# Shaping an antibody Fv against a Cro/CI family regulator

The target was a Cro/CI family transcriptional regulator from Chloroflexota, possibly just one domain of the protein. The site on it spanned helices and loops, mixing aromatic side chains with charges of both signs.

Target sequence: MMAYWRVREIAEPERWSARKLAQASGLAYNTVWLIWTGKAKRADLETLEAIARVLKVTPGELIGSGEGATTVQEA

Starting Fv: VH: EVKLVESGGGLVKLGGSLKLSCAASGFIFEKAIMSWVRQTPEKRLELVAAISPGKNYTYYPDTVKGLFTISRDNAKNTLYLQMSRLKSEDTALYYCTRTLFNPYTGELSIYWGQGTSVTVSS VL: DIVLTQSTSSLSASLGDRVTITCRASQDIHDELSWYQQRPDGTVKLLIYYADDLASGVPSRFSGSGSGTDYSLTITNLEQEDIATYFCQQGDPFDGITFGGGTKLEIK

Backbone model:
């Protein structure tokens, strides 16, 4: 069971990009880019709140948990 | 195995219309960003249209906005490009592309088809 | 628009060589850069994404590097199958992507 970022998964179907999301949330581009790409290992609660507000979800919805499959979702 | 097969290209008169198709298989089609990228005779690559997962949002560069329409049929796993009022500058090899992001691994996967040729003649 | 410049349009090298292809962006693109290989038959494959992540199935003799405005693709132990044109690409489809002009690699 591992945690992963759901930000891109939630945002991309609604035409967001890392750049647009950073602009709308008031966050530095690199901060959002690391979350968007799944590379971020941590984020402040304020960061989660800012992104969640823009995407109209709760901060908790930005993080998922699950098990990877051997073919596609390997961790 | 991912497959993207474009069709519908050919010779068309200046001012004419064409509809390109891209048959897709080997992935969950409705989760992908789908795009059309063309390569001009000068070998320059440019994005001409993109459509979001699902199909709610589209992007067009100014050069083709109002002239090209991208659409997708998720039930048939098929991407389309409707081209109108074609100009000589639209002569190119048109590629279908597919982008998927794996949130569990962070992997970005981009596939290109073989392309379909469009030639606009006077 | 963000302009990507591949200053070398054509490059000749020998089998077994190490070659480096460069791509310069007109502004900081924050590592959002991909490299593609287009073979002479027109087949296009992704090699590198996010500046330095190797795409699935790509040999480890390919690598990417760089940050900010300056990026590079390196091919070591050059093989006959590496004859191709290499393109850099930046951006996200919904912000508009752009491509470099390409670098054609030939084997002497």
């Amino acid at each position: 069971m591992m945690a992963y970022w759901r930000v891109r998964e939630i945002a991309e179907p609604e035409r967001w990009s890392a750049r647009k999301l950073a602009q709308a949330s008031g966050l530095a581009y690199n901060t959002v880019w690391l979350i968007w790409t799944g590379k971020a290992k941590r984020a402040d609660l304020e960061t989660l709140e800012a992104i969640a507000r823009v995407l109209k979800v709760t901060p908790g919805e930005l993080i998922g948990s699950g098990e990877g499959a051997t073919t596609v979702q390997e961790a | 195995e991912v497959k993207l097969v474009e069709s519908g290209g050919g010779l068309v008169k200046l001012g004419g219309s064409l509809k390109l198709s891209c048959a897709a298989s080997g992935f969950i089609f409705e989760k992908a960003i789908m795009s059309w990228v063309r390569q001009t005779p000068e070998k320059r690559l440019e994005l001409v249209a993109a459509i979001s997962p699902g199909k709610n949002y589209t992007y067009y560069p100014d050069t083709v906005k109002g002239l090209f329409t991208i659409s997708r049929d998720n039930a048939k796993n098929t991407l389309y490009l409707q081209m109108s009022r074609l100009k000589s500058e639209d002569t190119a090899l048109y590629y279908c592309t597919r982008t998927l992001f794996n949130p569990y691994t962070g992997e970005l996967s981009i596939y290109w088809g073989q392309g379909t040729s469009v030639t606009v003649s006077s | 628009d963000i302009v990507l410049t591949q200053s070398t349009s054509s490059l000749s090298a020998s089998l077994g060589d190490r070659v480096t292809i460069t791509c310069r962006a007109s502004q900081d693109i924050h590592d959002e850069l991909s490299w593609y290989q287009q073979r002479p038959d027109g087949t296009v494959k992704l090699l590198i994404y996010y500046a330095d992540d190797l795409a699935s199935g790509v040999p480890s003799r390919f690598s990417g590097s760089g940050s900010g405005t300056d990026y590079s693709l390196t091919i070591t132990n050059l093989e006959q199958e590496d004859i191709a044109t290499y393109f850099c690409q930046q951006g996200d489809p919904f912000d508009g992507i752009t491509f470099g002009g390409g670098t054609k690699l030939e084997i002497k």

All structures and binding effects described here were computed, and none was measured. Numbering runs sequentially along each chain rather than following an antibody scheme. Binder residues are marked VH or VL, and unmarked residues belong to the target.

At the outset, VH faced Y4, R8, T37 and the stretch from E12 to R15, while VL reached S17, K20, Y29, W33 and K39, as well as R8 and T37. Each design was made from the running best and compared with it.

## The VL loops beside Y29 and W33

The first replacement, VL Y50N in CDR-L2, ranked better and became the running best. The tyrosine had hydrogen-bonded to R8 and lain against W33, T37 and K39; asparagine kept only W33 and T37. Meanwhile VL D52 gained a salt bridge to K39, and VH P103 met E9, though VH F101 lost T37. A smaller side chain may have let the surrounding loops settle more comfortably.

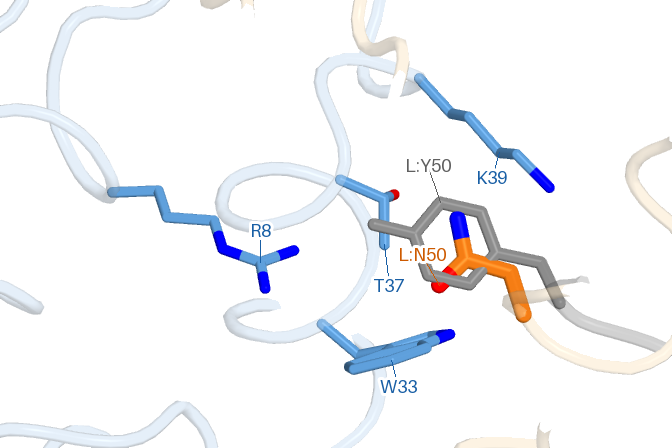
VL Y50N near R8, W33, T37 and K39, with the old side chain gray, the new one orange and target residues blue. Throughout, dashed lines are the polar contacts of just the one model drawn; the text follows the consensus of the predictions, so the two can differ.

With VL E32N in CDR-L1, predicted affinity rose again, and the change was kept. Glutamate had hydrogen-bonded to Y29 and rested against W33, whereas asparagine retained just the W33 contact. Burying a charge beside an indole ring may have cost more than the hydrogen bond repaid.

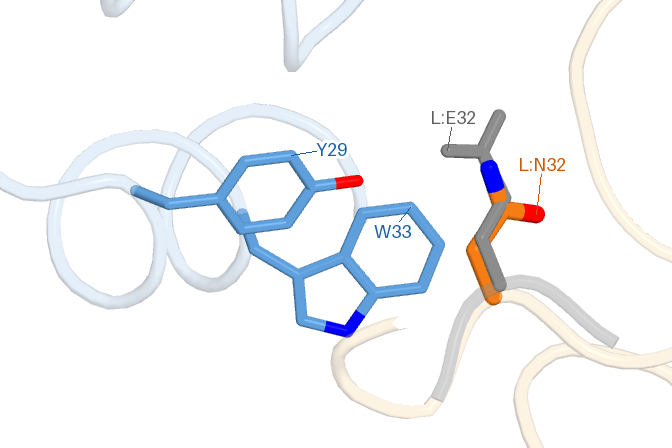
VL E32N beside Y29 and W33.

## The VH loops and their VL neighbours

A design combining VH P103S, VH G106R and VL F94L ranked about the same and was set aside. In CDR-H3, serine added a hydrogen bond to E9 but lost proline's contact with T71, and arginine reached the backbone of G38, where glycine had only grazed T37. In CDR-L3, leucine stayed against R15, with a backbone hydrogen bond to that residue replacing one to K20. Any individual gains and losses could not be separated.

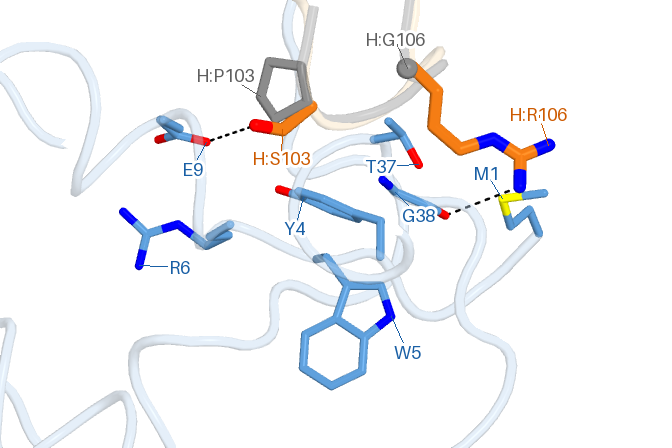
VH P103S and VH G106R among Y4, E9, T37 and G38.

VH K31E in CDR-H1 was predicted to bind far worse and was dropped. Neither side chain touched the target consistently, so the contacts did not explain the effect of this charge reversal.

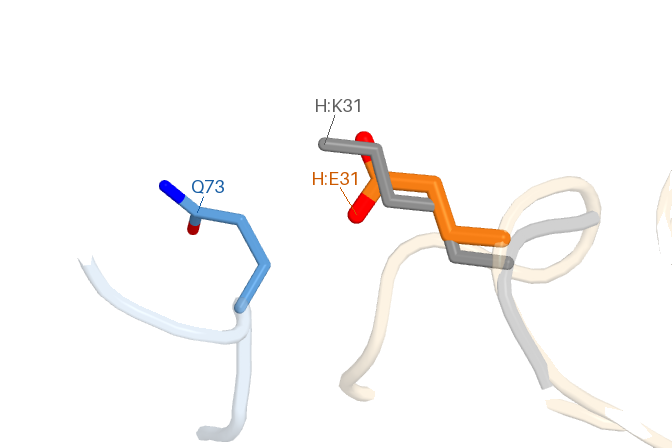
VH K31E with Q73.

VL D31R left predicted affinity essentially unchanged, and the aspartate stayed. It had lain against W33, which arginine only brushed. Arginine can stack on an indole ring, but no such pairing took hold here.

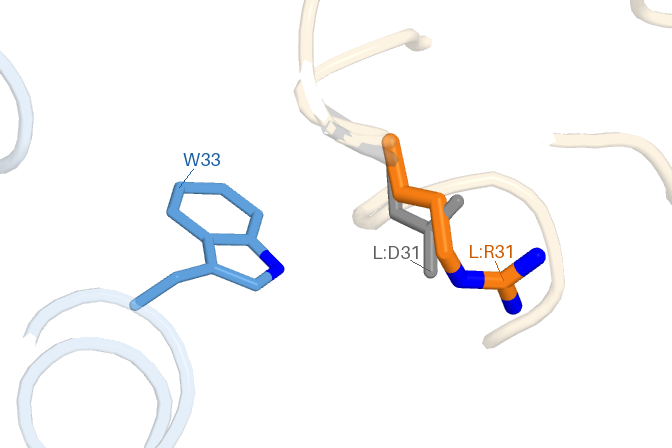
VL D31R next to W33.

Together, VH Y57N, VH P103S and VL F94L ranked better and formed the new running best. In CDR-H2, asparagine exchanged tyrosine's hydrogen bond to E14 for one to the P13 backbone, while staying against E14 and R15. Serine again bonded to E9, and leucine lay on P13 and R15. Elsewhere, VH S52 met P13, and VL D92 left S17 and formed a salt bridge with R8. The serine and leucine had brought no net gain alongside VH G106R, but neither design isolated a single replacement, so the credit belonged to the group.

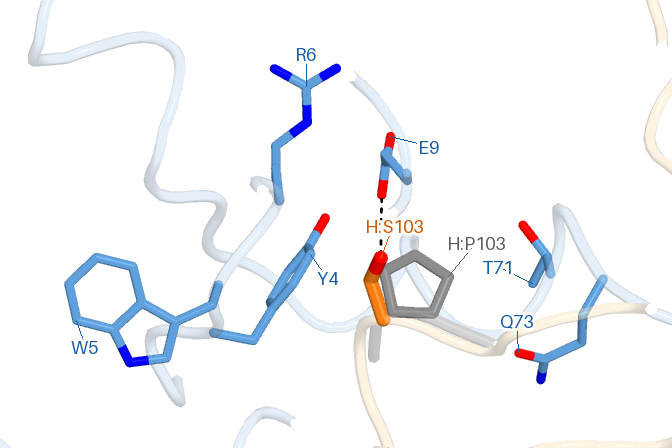
VH P103S with Y4, R6, E9 and T71.

Predicted affinity fell sharply with VH S103L, which was discarded. Serine had sat against Y4 and offered its hydroxyl to E9; with leucine, the complex could not be modelled reliably. A larger, greasy side chain probably suited that spot beside a carboxylate poorly.

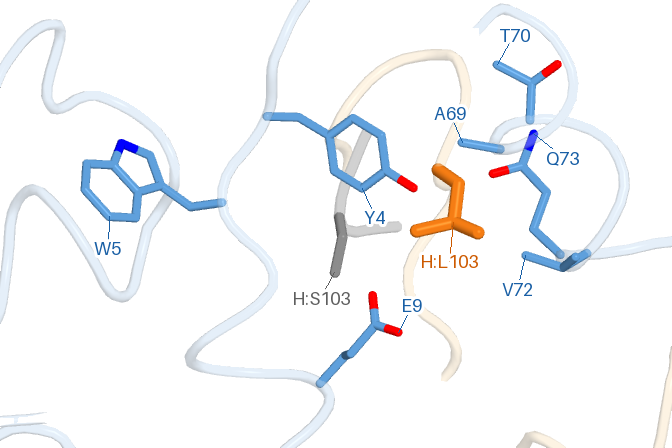
VH S103L, overlaid on the earlier design's pose, near Y4, W5 and E9.

The combination of VL H30S, VL D53N and VL L94F also ranked far worse and was not kept. The original residues had supplied contact with Y29, a salt bridge to K39, and contact with P13 and R15, respectively. No dependable binding arrangement emerged for the new design. Losing the salt bridge was a plausible cause, but any of the replacements could have contributed.

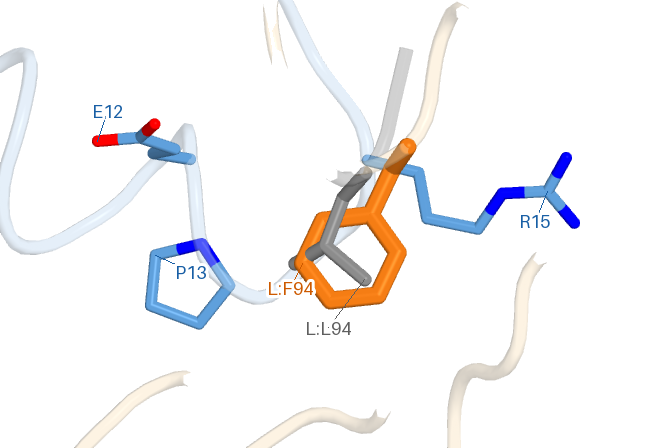
VL L94F, overlaid on the earlier design's pose, beside E12, P13 and R15.

VH F101A in CDR-H3 was predicted to bind much worse, so phenylalanine remained. Its ring had lain against R8, and with alanine the placement of the Fv became uncertain. An aromatic face is a good partner for arginine, and this one may have anchored the loop.

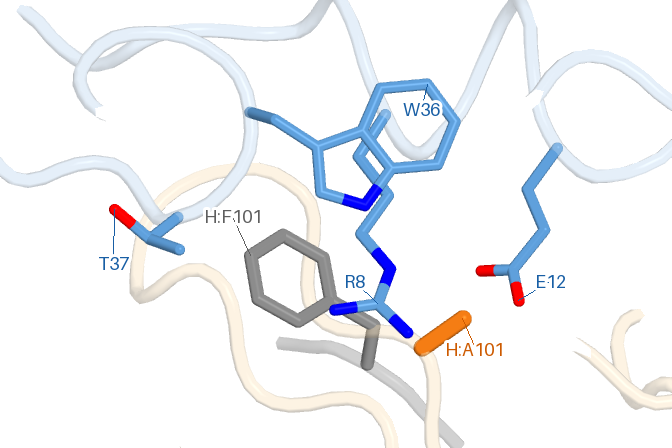
VH F101A, overlaid on the earlier design's pose, among R8, E12, W36 and T37.

## The rim, at the target's tail and Y29

VH I28T in CDR-H1 made no appreciable difference to the ranking and was not adopted. Isoleucine had skimmed T71, V72 and Q73, and threonine skimmed E74 and A75 instead. Such glancing contacts with the target's C-terminal tail apparently mattered little.

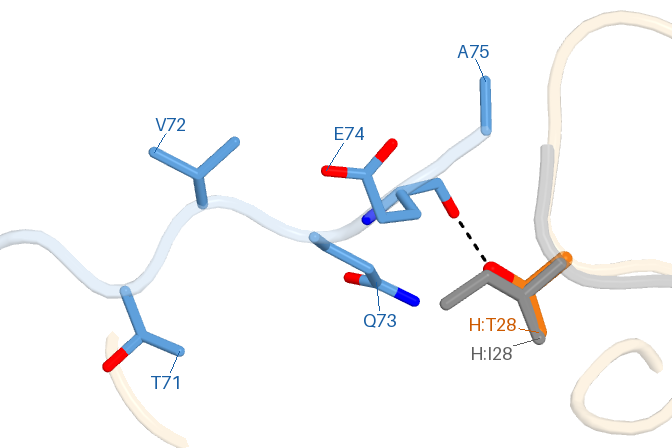
VH I28T along the stretch from T71 to A75.

Predicted affinity likewise held steady with VH N102Q, leaving the running best unchanged. Asparagine had rested against Q73, while glutamine found no lasting partner, suggesting that this contact was dispensable too.

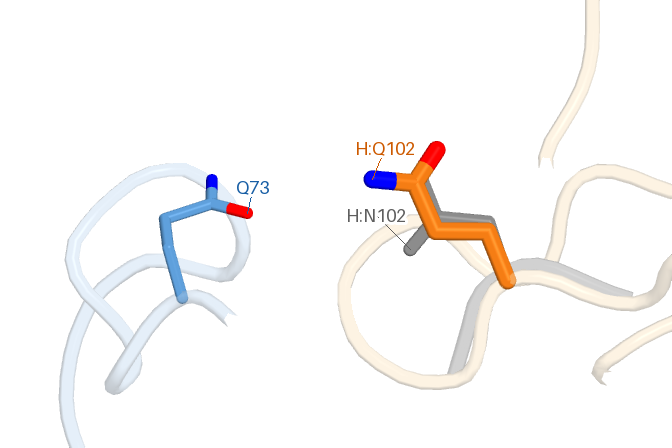
VH N102Q near Q73.

The design carrying VL H30G ranked better and took over as the running best. Histidine had leaned on Y29, whereas glycine hydrogen-bonded to it through the binder's backbone; VH Y104 also lost a contact with A69. Removing the side chain may have given CDR-L1 the room or flexibility to make that bond.

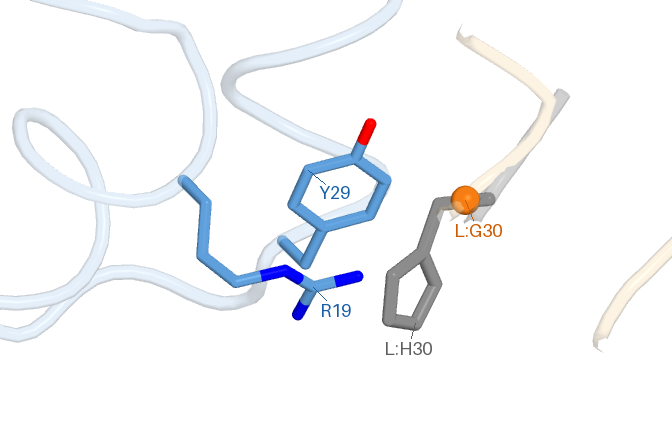
VL H30G with R19 and Y29.

## The surfaces around P13, E9 and W33

VH N57Q lowered predicted affinity greatly and was rejected. Glutamine lay against E14 and R15 but lost asparagine's hydrogen bond to the P13 backbone, although VL D95 gained one to S17. The extra methylene probably carried the amide out of position.

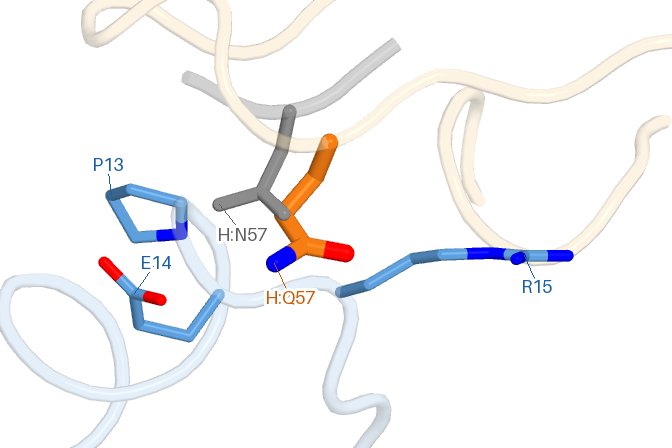
VH N57Q beside P13, E14 and R15.

VH S103W ranked far below the running best and was also dropped. Tryptophan hydrogen-bonded to Y4 and spread across R6, E9, A69 and Q73, and new contacts appeared elsewhere, including a salt bridge from VL D52 to K39. Yet serine's hydrogen bond to E9 was gone. Taken with the leucine result, this suggested that bulk was unwelcome here, however much surface it covered.

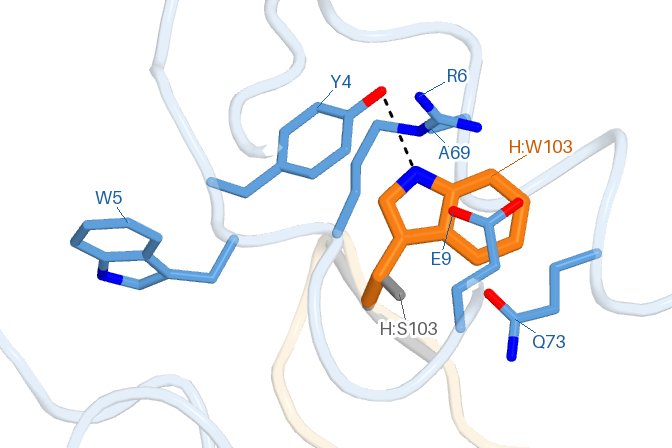
VH S103W among Y4, R6, E9, A69 and Q73.

The reversion VL N50Y was predicted to bind far worse, and asparagine was retained. Where asparagine now touched only W33, tyrosine also regained T37 and its hydrogen bond to R8. The added contacts did not explain the loss, but the replacement had now favored asparagine in both directions, perhaps because the ring crowded this region.

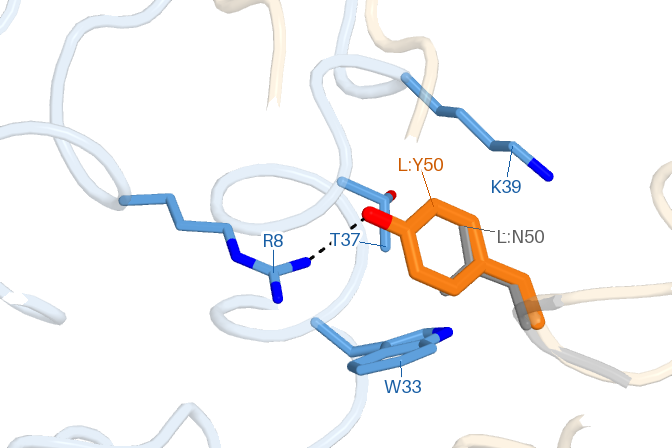
VL N50Y near R8, W33, T37 and K39.

With VL D28N, VL G30E and VL L94Y together, predicted affinity fell steeply, and the design was set aside. Asparagine lost aspartate's faint contact with R19. Glutamate formed a salt bridge to R19 and touched Y29, but glycine's backbone bond disappeared. Tyrosine kept R15 and lost P13, while VL D92 lost its salt bridge to R8. These losses may have outweighed the new ion pair, though no single replacement could be blamed.

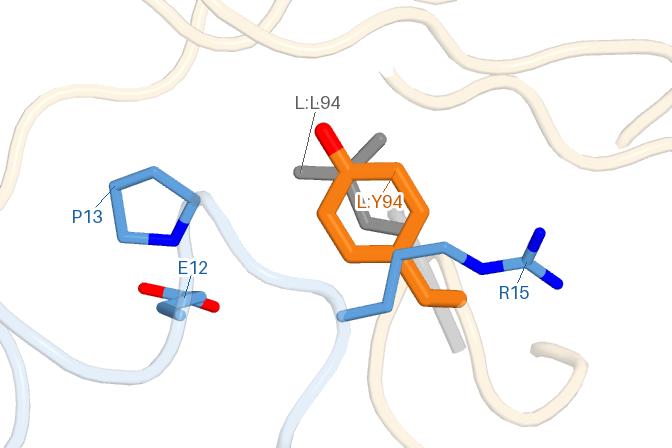
VL L94Y beside E12, P13 and R15.

## What the target wanted from a binder

The best design overall carried VH Y57N and P103S with VL H30G, E32N, Y50N and F94L. It ranked far better than the starting Fv, and its interface was predicted with confidence.

Final Fv: VH: EVKLVESGGGLVKLGGSLKLSCAASGFIFEKAIMSWVRQTPEKRLELVAAISPGKNNTYYPDTVKGLFTISRDNAKNTLYLQMSRLKSEDTALYYCTRTLFNSYTGELSIYWGQGTSVTVSS VL: DIVLTQSTSSLSASLGDRVTITCRASQDIGDNLSWYQQRPDGTVKLLIYNADDLASGVPSRFSGSGSGTDYSLTITNLEQEDIATYFCQQGDPLDGITFGGGTKLEIK

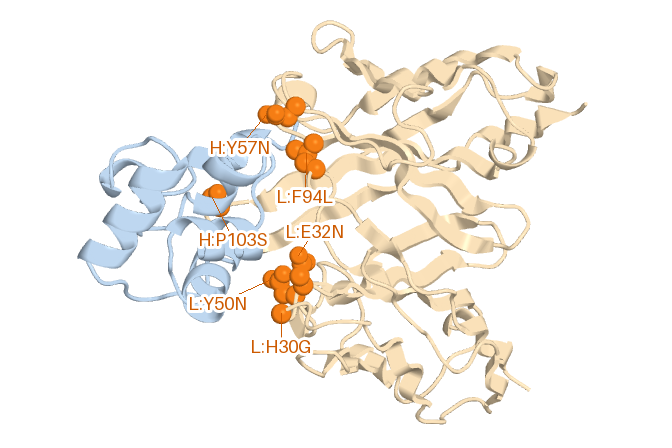
The whole final complex, with the target pale blue, the binder pale orange and side chains that differ from the start as orange spheres.

On VH, the predictions favored an aromatic ring at position 101 against R8, a small hydroxyl-bearing residue at 103 for Y4 and E9, and a short amide at 57 for the P13 backbone. On VL, they favored compact, neutral asparagines at 32 and 50 beside W33, and glycine at 30 next to Y29.

The best design also placed VL L94 on P13 and R15, and paired VL D53, D92 and D95 with K39, R8 and K20, respectively. None of these positions was tested alone.

The predictions argued against bulky residues at VH 103, tyrosine at VL 50, a longer amide at VH 57, alanine at VH 101 and glutamate at VH 31. Changes facing the target's tail made little difference. Overall, they favored short, well-placed side chains around a retained aromatic anchor, and extra contacts alone were a poor guide to predicted affinity.